Scientist: The target is a bacterial OmdA domain containing protein: MTENALVLADVAAWRAWLAEHHDTARDVWLMIAKKNSRAATVTLDEALDEALCHGWIDSHRRAYDGDYYLQRYSPRTRRSPWSRINVAKAEALTSAGRMRPAGRAAVESAKTDGRWPT

The starting nanobody is: EVQLVESGGGLVQPGGSLRLSCAASGFTFDLFATSWVRQAPGKGLEWIGRIKSDGTADYNPSLKSLVTISRDNSKNTLYLQMNSLRAEDTATYYCATLLVVTITEGHRYYWGQGTTVTVSS

A model of the two together, with the target as the first chain:
Amino acid sequence: MTENALVLADVAAWRAWLAEHHDTARDVWLMIAKKNSRAATVTLDEALDEALCHGWIDSHRRAYDGDYYLQRYSPRTRRSPWSRINVAKAEALTSAGRMRPAGRAAVESAKTDGRWPT
Amino acid sequence: EVQLVESGGGLVQPGGSLRLSCAASGFTFDLFATSWVRQAPGKGLEWIGRIKSDGTADYNPSLKSLVTISRDNSKNTLYLQMNSLRAEDTATYYCATLLVVTITEGHRYYWGQGTTVTVSS
Repeated sequence: MTENALVLADVAAWRAWLAEHHDTARDVWLMIAKKNSRAATVTLDEALDEALCHGWIDSHRRAYDGDYYLQRYSPRTRRSPWSRINVAKAEALTSAGRMRPAGRAAVESAKTDGRWPT
Repeated sequence: EVQLVESGGGLVQPGGSLRLSCAASGFTFDLFATSWVRQAPGKGLEWIGRIKSDGTADYNPSLKSLVTISRDNSKNTLYLQMNSLRAEDTATYYCATLLVVTITEGHRYYWGQGTTVTVSS
């Protein structure tokens, strides 16, 4: 595989990338700095929160080296399940006023077709 | 094509100040951290510092009091302000960035050609 991973410096960079590409990109792999690394990337928690705000979700993770691992993000589909953890995150993001229109649409789609756990 | 072009080097007297620029093109500059690195004649590379997308910077502790890194995203330009220059600051100054890592090929840093600063009476 010749997939590339972006080395985004922080959550501001990830937010800007999602704002521009969330409705056109098929997926993206991010380099995520490990806790013991001096490398500067968006953190795993920041990346998932922002992805949820734009109707995106994490999936596969791959080892890379001693400083980084790779995390894939892609748009949610009608098949994308909603875990209890991600429901709680989405509810918290909604309460904080952080959910974007695409994220709200993903939540409403899941409620409509029974993928949103009660 | 990714390009980084340094400018602003030259001859400066000890105690003087100098501002270097790094013009970036061929990538979305404001999404990536960009660094300043220098190499004195006959010496290895010395990391000066880097600036992130949110405008925060971290510095080599030994140089922190002497330099300030800033960026202007509207101009795709990185700056290095240097003060109280001494002869030991004579070096070629480079900007460098890490944009993309291929899963199979590893890290690829992009470097400018450098701008030379000479601190001499």

All structures and outcomes here are computational predictions, not measurements.

In the first round, evaluate the effect of L31Y on affinity. Numbering each chain sequentially, the binder's Leu31, in CDR1, touches target Ala13 and forms a backbone hydrogen bond with Ala9.

Colleague: Predicted affinity increases, so this variant becomes the template for further substitutions. Tyr31 keeps both contacts, reaches target Leu8, Ala16, Trp17 and His21, and hydrogen-bonds to Glu20. Its ring probably covers more of the target's helix, with the hydroxyl suiting the polar edge.

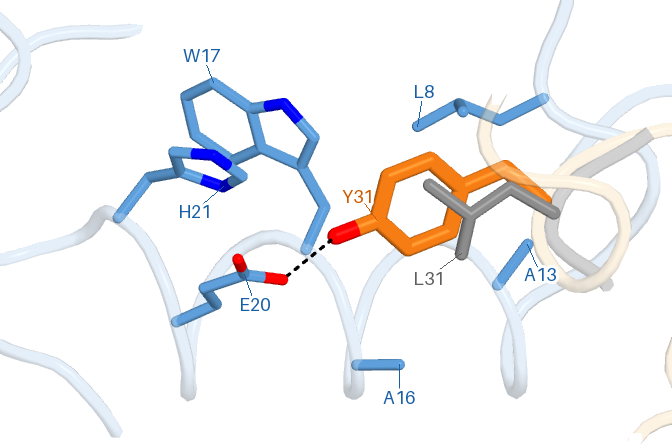
L31Y beside target Leu8, Trp17 and Glu20, with the old side chain gray, the new one orange and target residues blue. Only one of the repeated predictions is pictured each time, with dashes for its possible hydrogen bonds; the text counts only contacts that most of the models share.

Scientist: Does V100L with H107L retain, exceed or fall short of the template's binding? In CDR3, Val100 touches target Asn4, and His107 touches target Tyr68.

Colleague: It is predicted to exceed it, and both carry forward. Leu100 meets target Ala5 and Met31, while Leu107 meets target Val7, Met31 and Tyr68. The loop trades backbone bonds to target Ala5 and Val7 for one from binder Ile103 to target Tyr64. Better hydrophobic coverage may explain the gain, but neither substitution can be credited alone.

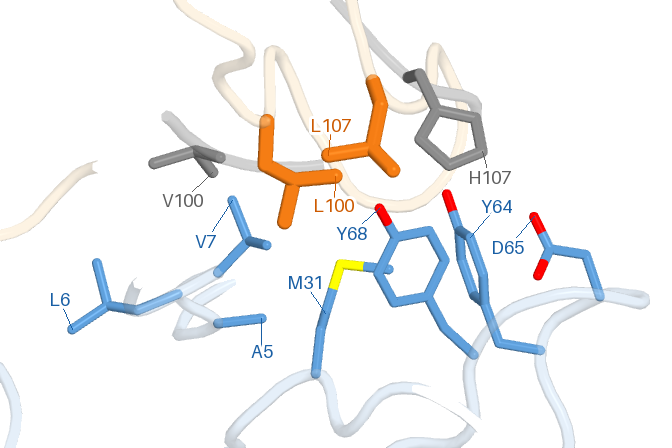
V100L and H107L near target Ala5, Val7, Met31 and Tyr68.

Scientist: Does Y31N undermine what the template does well? Tyr31 lies against the target helix and bonds to Glu20 there.

Colleague: Yes, predicted binding suffers severely. No reliable bound arrangement emerges. Asparagine can form hydrogen bonds, but is probably too short and polar to replace the ring.

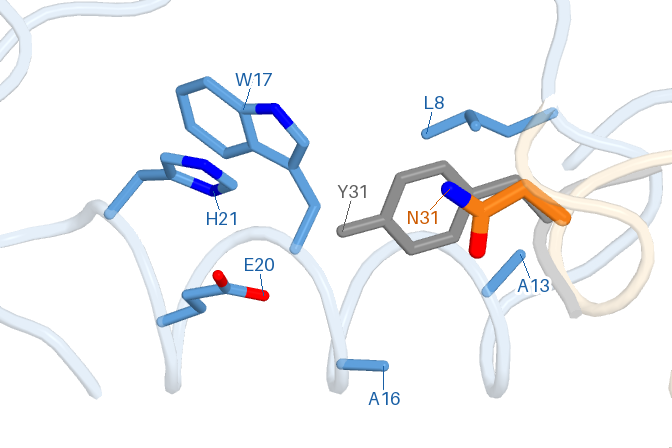
Y31N near target Leu8, Trp17 and Glu20.

Scientist: How does G106T affect affinity? Gly106, in CDR3, only grazes target Tyr64.

Colleague: Modelled affinity decreases. Threonine also just grazes it. Other contacts appear, but binder Ile103 loses target Tyr64, and binder Arg50 loses its bond to the backbone of target Arg38. Glycine may allow a loop shape that threonine resists.

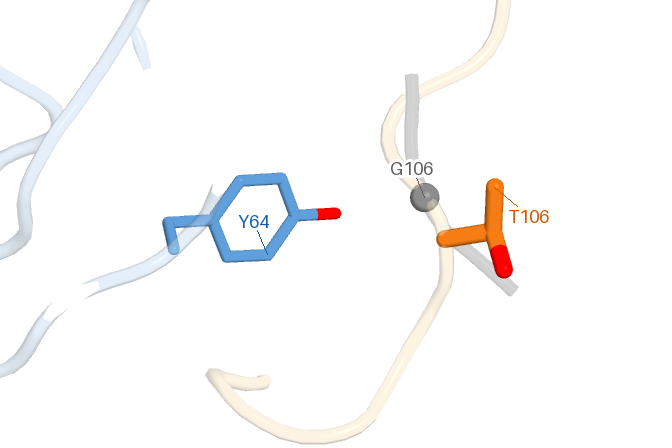
G106T beside target Tyr64.

Scientist: How does L100N with T102D compare with the template? In CDR3, Leu100 contacts target Ala5 and Met31, while Thr102 skims target Tyr64.

Colleague: Its predicted binding falls short. Asn100 touches target Leu6 instead, and Asp102 hardly reaches target Glu3 and Asn4. The backbone bonds to target Ala5 and Val7 return, while that to Tyr64 goes. Lost hydrophobic contact or neighbouring negative charges could be responsible.

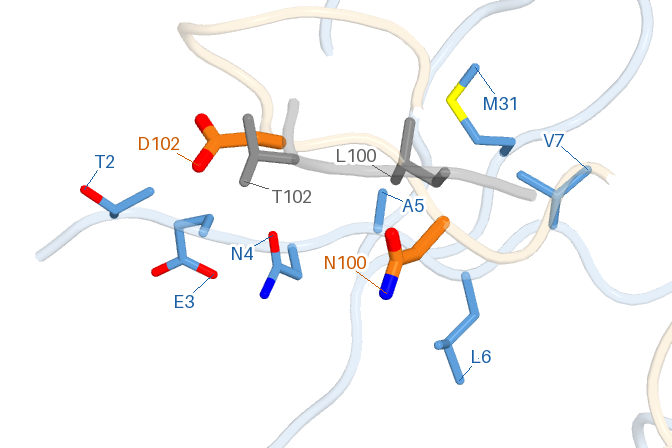
L100N and T102D near target Glu3, Ala5, Leu6 and Met31.

Scientist: Do D30R and F32Y undermine the template? In CDR1, Asp30 scarcely reaches target Ala13, and Phe32 rests on target Val7.

Colleague: No, they are predicted to build on it, and both join the template. Arg30 forms a salt bridge with target Glu20, while Tyr32 keeps the contact with target Val7. Charge pairing is a plausible reason, though the substitutions are not separated.

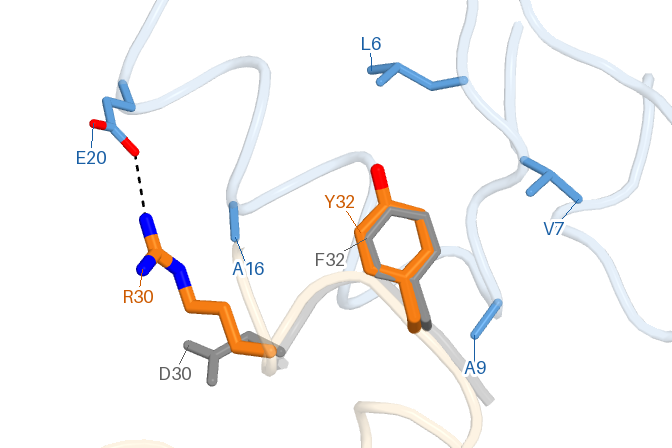
D30R and F32Y near target Val7, Ala16 and Glu20.

Scientist: Evaluate Y31H with S53N. Tyr31 covers the target helix, while Ser53, in CDR2, touches target Ala13 and bonds through its backbone to target Asp10.

Colleague: Predicted affinity drops sharply. The binder has no dependable placement, so contacts cannot explain it. Histidine may cover less surface, and asparagine may crowd serine's site.

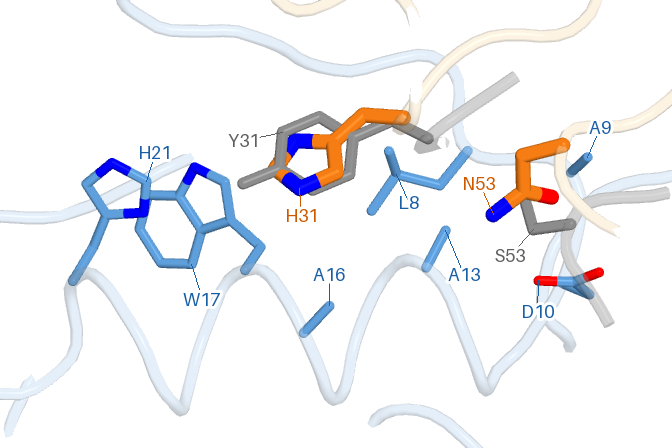
Y31H and S53N near target Asp10, Ala13 and Trp17.

Scientist: Does D54Y retain, exceed or fall short of the template's binding? Asp54, in CDR2, contacts target Asp10 and makes a backbone hydrogen bond to it, with their negative charges close.

Colleague: It falls far short in the prediction. Tyr54 touches target Ala12 but abandons Asp10, and binder Ser53 loses target Ala13. The bulky ring seems to unseat the loop, outweighing any relief from repulsion.

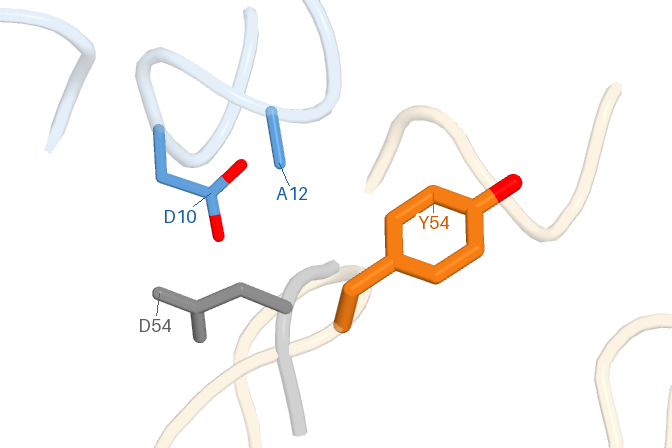
D54Y beside target Asp10 and Ala12.

Scientist: Do Y31L and S53R undermine the template? Tyr31 spans target Leu8 and the helix, and Ser53 sits against target Asp10 and Ala13.

Colleague: Yes, computed binding is far weaker. No trustworthy pose results. Leucine already ranks below tyrosine here, and arginine may be too large for serine's place.

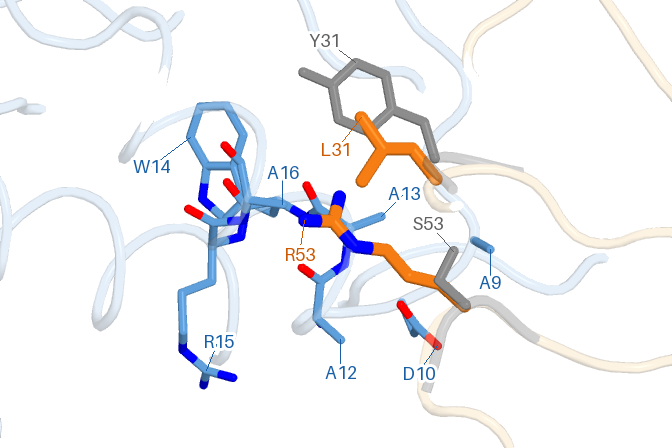
Y31L and S53R laid onto the earlier design's pose, near target Asp10, Ala13 and Ala16.

Scientist: What do Y32D and S53R do to affinity? Tyr32 leans on target Val7, and Ser53 on target Asp10 and Ala13.

Colleague: Expected affinity decreases greatly. Again the placement is uncertain. A charge beside hydrophobic target Val7, arginine's bulk, or both could be the cause.

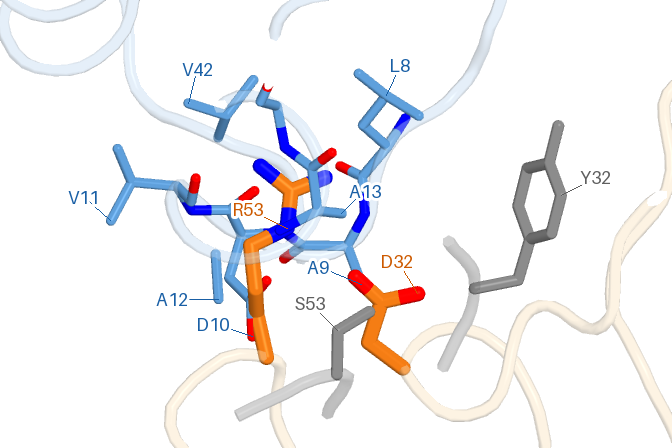
Y32D and S53R laid onto the earlier design's pose, near target Leu8, Asp10 and Ala13.

Scientist: How does Y31E with I103L compare? Tyr31 covers the target helix, while Ile103, in CDR3, touches target Met1, Ala5, Tyr64 and Leu70.

Colleague: Predicted binding falls far below the template's. Glu31 keeps only target Leu8 and Trp17, losing its hydrogen bonds, and may be repelled by target Glu20. Leu103 keeps similar contacts, exchanging target Met1 for Thr2, but could share the blame.

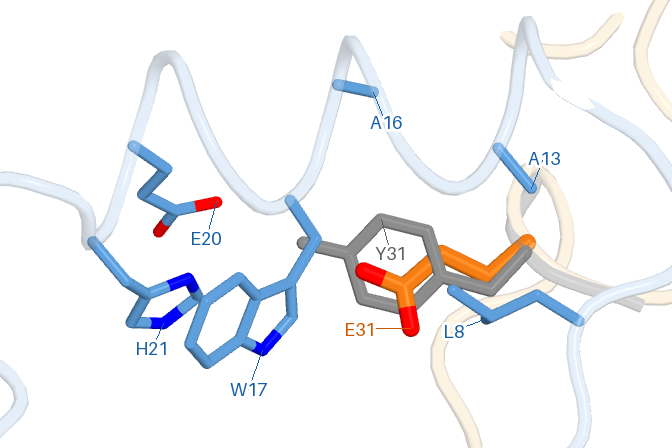
Y31E near target Leu8, Trp17 and Glu20.

Scientist: Does S53N with I103L undermine the template? Ser53 and Ile103 make backbone bonds to target Asp10 and Tyr64, respectively.

Colleague: Yes, heavily, according to the prediction. Yet both bonds survive, Leu103 loses only target Met1, and binder Lys52 gains target Ala9. The contacts don't explain so large a drop.

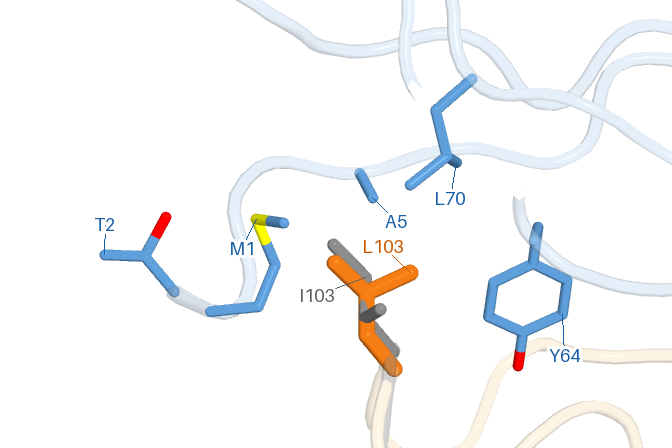
I103L near target Met1, Ala5, Tyr64 and Leu70.

Scientist: Evaluate Y32T with K52F. Tyr32 contacts target Val7, and Lys52, in CDR2, lies against target Asp10.

Colleague: Modelled affinity decreases steeply. Thr32 merely brushes target Ala9, Phe52 rests on target Ala40, and binder Asp54 fits less closely against target Asp10. Losing the ring at 32, or the positive charge between those aspartates, could each matter.

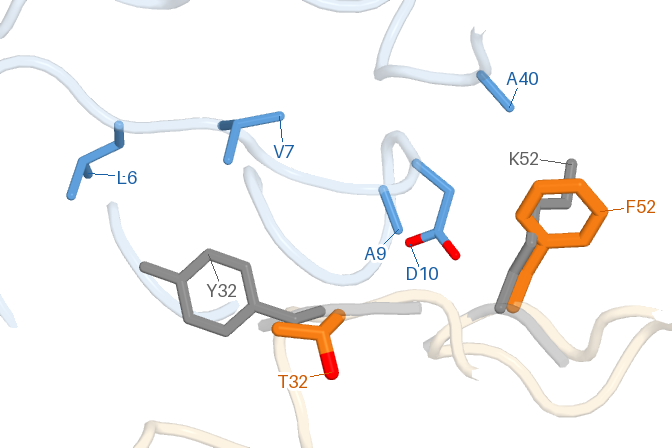
Y32T and K52F near target Val7, Asp10 and Ala40.

Scientist: Does S53T match, exceed or fall short of the template? Ser53 touches target Ala13 and bonds to Asp10.

Colleague: It is predicted to fall short. Thr53 adds a hydrogen bond to target Asp10, but binder Asp54 loses its hold there, and binder Tyr31 loses its backbone bond to target Ala9. The extra methyl group probably displaces these neighbours.

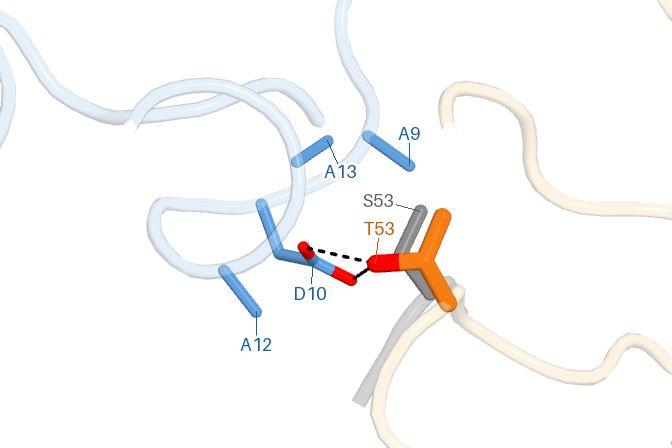
S53T near target Ala9, Asp10 and Ala13.

Scientist: Does S53N alone undermine what serine does at target Asp10 and Ala13?

Colleague: Yes, the predicted loss is large. Asn53 keeps those contacts and adds target Ala12, but binder Tyr31 again loses its backbone bond and Asp54 loosens. Space here seems tight, and this substitution could suffice to explain the earlier losses in pairs containing it.

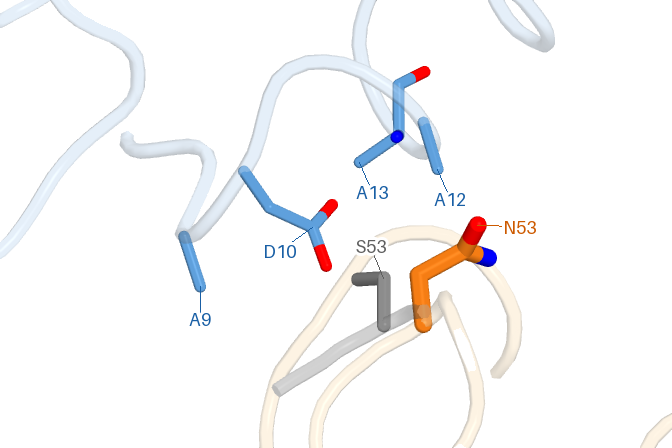
S53N near target Asp10, Ala12 and Ala13.

Scientist: How does L100V, restoring the starting residue, affect affinity? Leu100 touches target Ala5 and Met31.

Colleague: Predicted affinity increases, making this the template. Val100 keeps both and adds target Leu6 and Val7. Binder Ile103 reaches target Trp29, while binder Leu107 takes over the backbone bond to target Tyr64. Compact valine appears to fit this strand better once Leu107 is present, hinting that H107L drives their round's earlier gain.

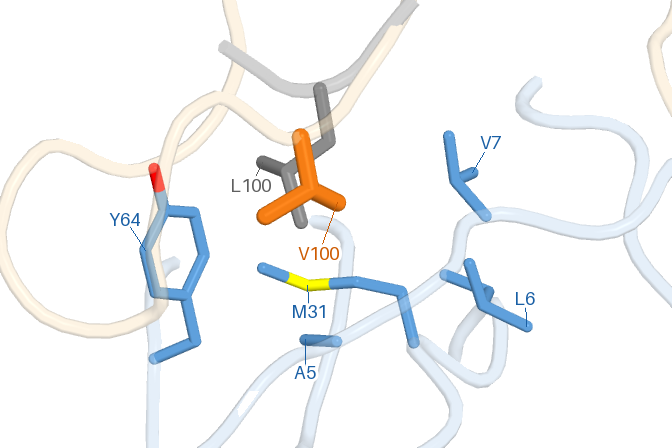
L100V near target Ala5, Leu6, Val7 and Met31.

Scientist: How does Y32M with L107V compare with this template? Tyr32 touches target Val7, and Leu107 touches target Val7, Met31, Tyr64 and Tyr68.

Colleague: Its computed binding falls far short. Met32 only skims target Leu6 through Leu8, and Val107 loses target Tyr64, hydrogen bond included. Methionine may fit less snugly than a ring, and valine may lack reach; their shares are unresolved.

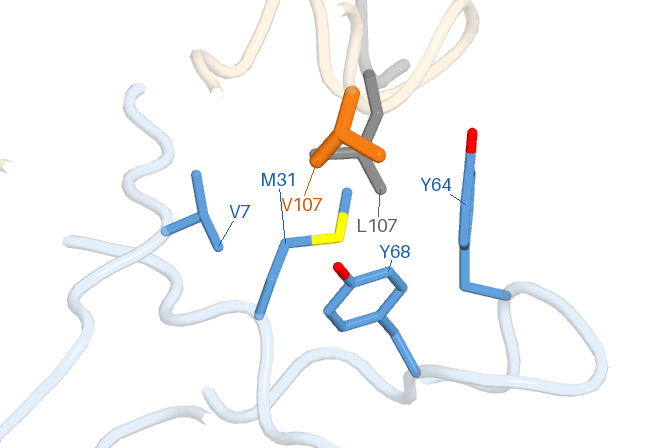
L107V near target Val7, Met31, Tyr64 and Tyr68.

Scientist: Do V100G and G106E undermine the template? Val100 contacts target Ala5 through Val7 and Met31, while Gly106 grazes target Tyr64.

Colleague: Yes, predicted binding weakens. Gly100 makes only faint contact, Glu106 adds none, and binder Leu107 loses target Val7. Removing valine probably leaves a gap, though replacing Gly106 may also cost something.

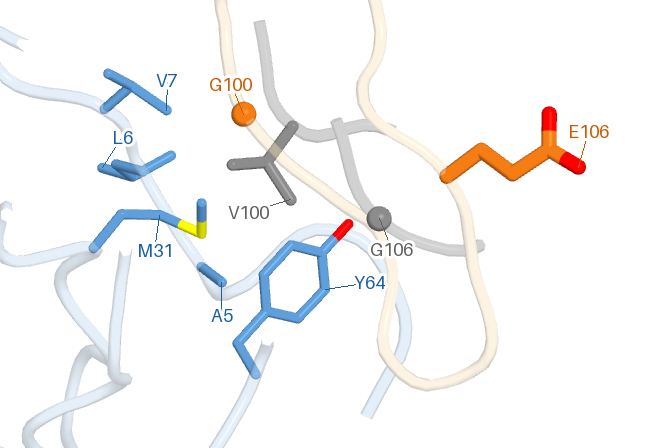
V100G and G106E near target Ala5, Val7, Met31 and Tyr64.

Scientist: Which design ranks best overall?

Colleague: The template from the L100V round, with D30R, L31Y, F32Y and H107L relative to the start. It is predicted to bind far better than the starting nanobody: EVQLVESGGGLVQPGGSLRLSCAASGFTFRYYATSWVRQAPGKGLEWIGRIKSDGTADYNPSLKSLVTISRDNSKNTLYLQMNSLRAEDTATYYCATLLVVTITEGLRYYWGQGTTVTVSS

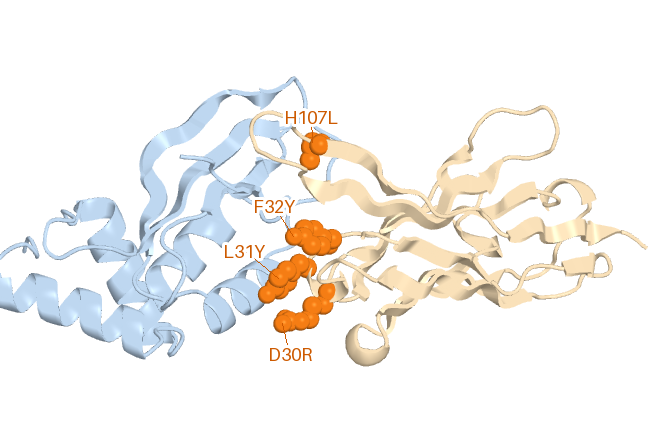
The final complex, with the target pale blue, the binder pale orange and side chains that differ from the start as orange spheres.

Scientist: What does this target want from a binder?

Colleague: In CDR1, the predictions favor tyrosine at 31, covering the target helix and bonding to its Glu20. They also favor arginine at 30, pairing with that glutamate, and an aromatic ring at 32 against target Val7, though that evidence comes from paired substitutions.

In CDR2, they favor small Ser53, with Lys52 and Asp54 around target Asp10. In CDR3, they favor hydrophobic Val100, Ile103 and Leu107 across the target's strands, with glycine kept at 106.

They disfavor short polar residues at 31, bulk at 53 or 54, and variants lacking a hydrophobic side chain at 100. Avoid adding a contact at the expense of neighbouring backbone bonds in CDR1 and CDR2, a trade that lowers predicted affinity.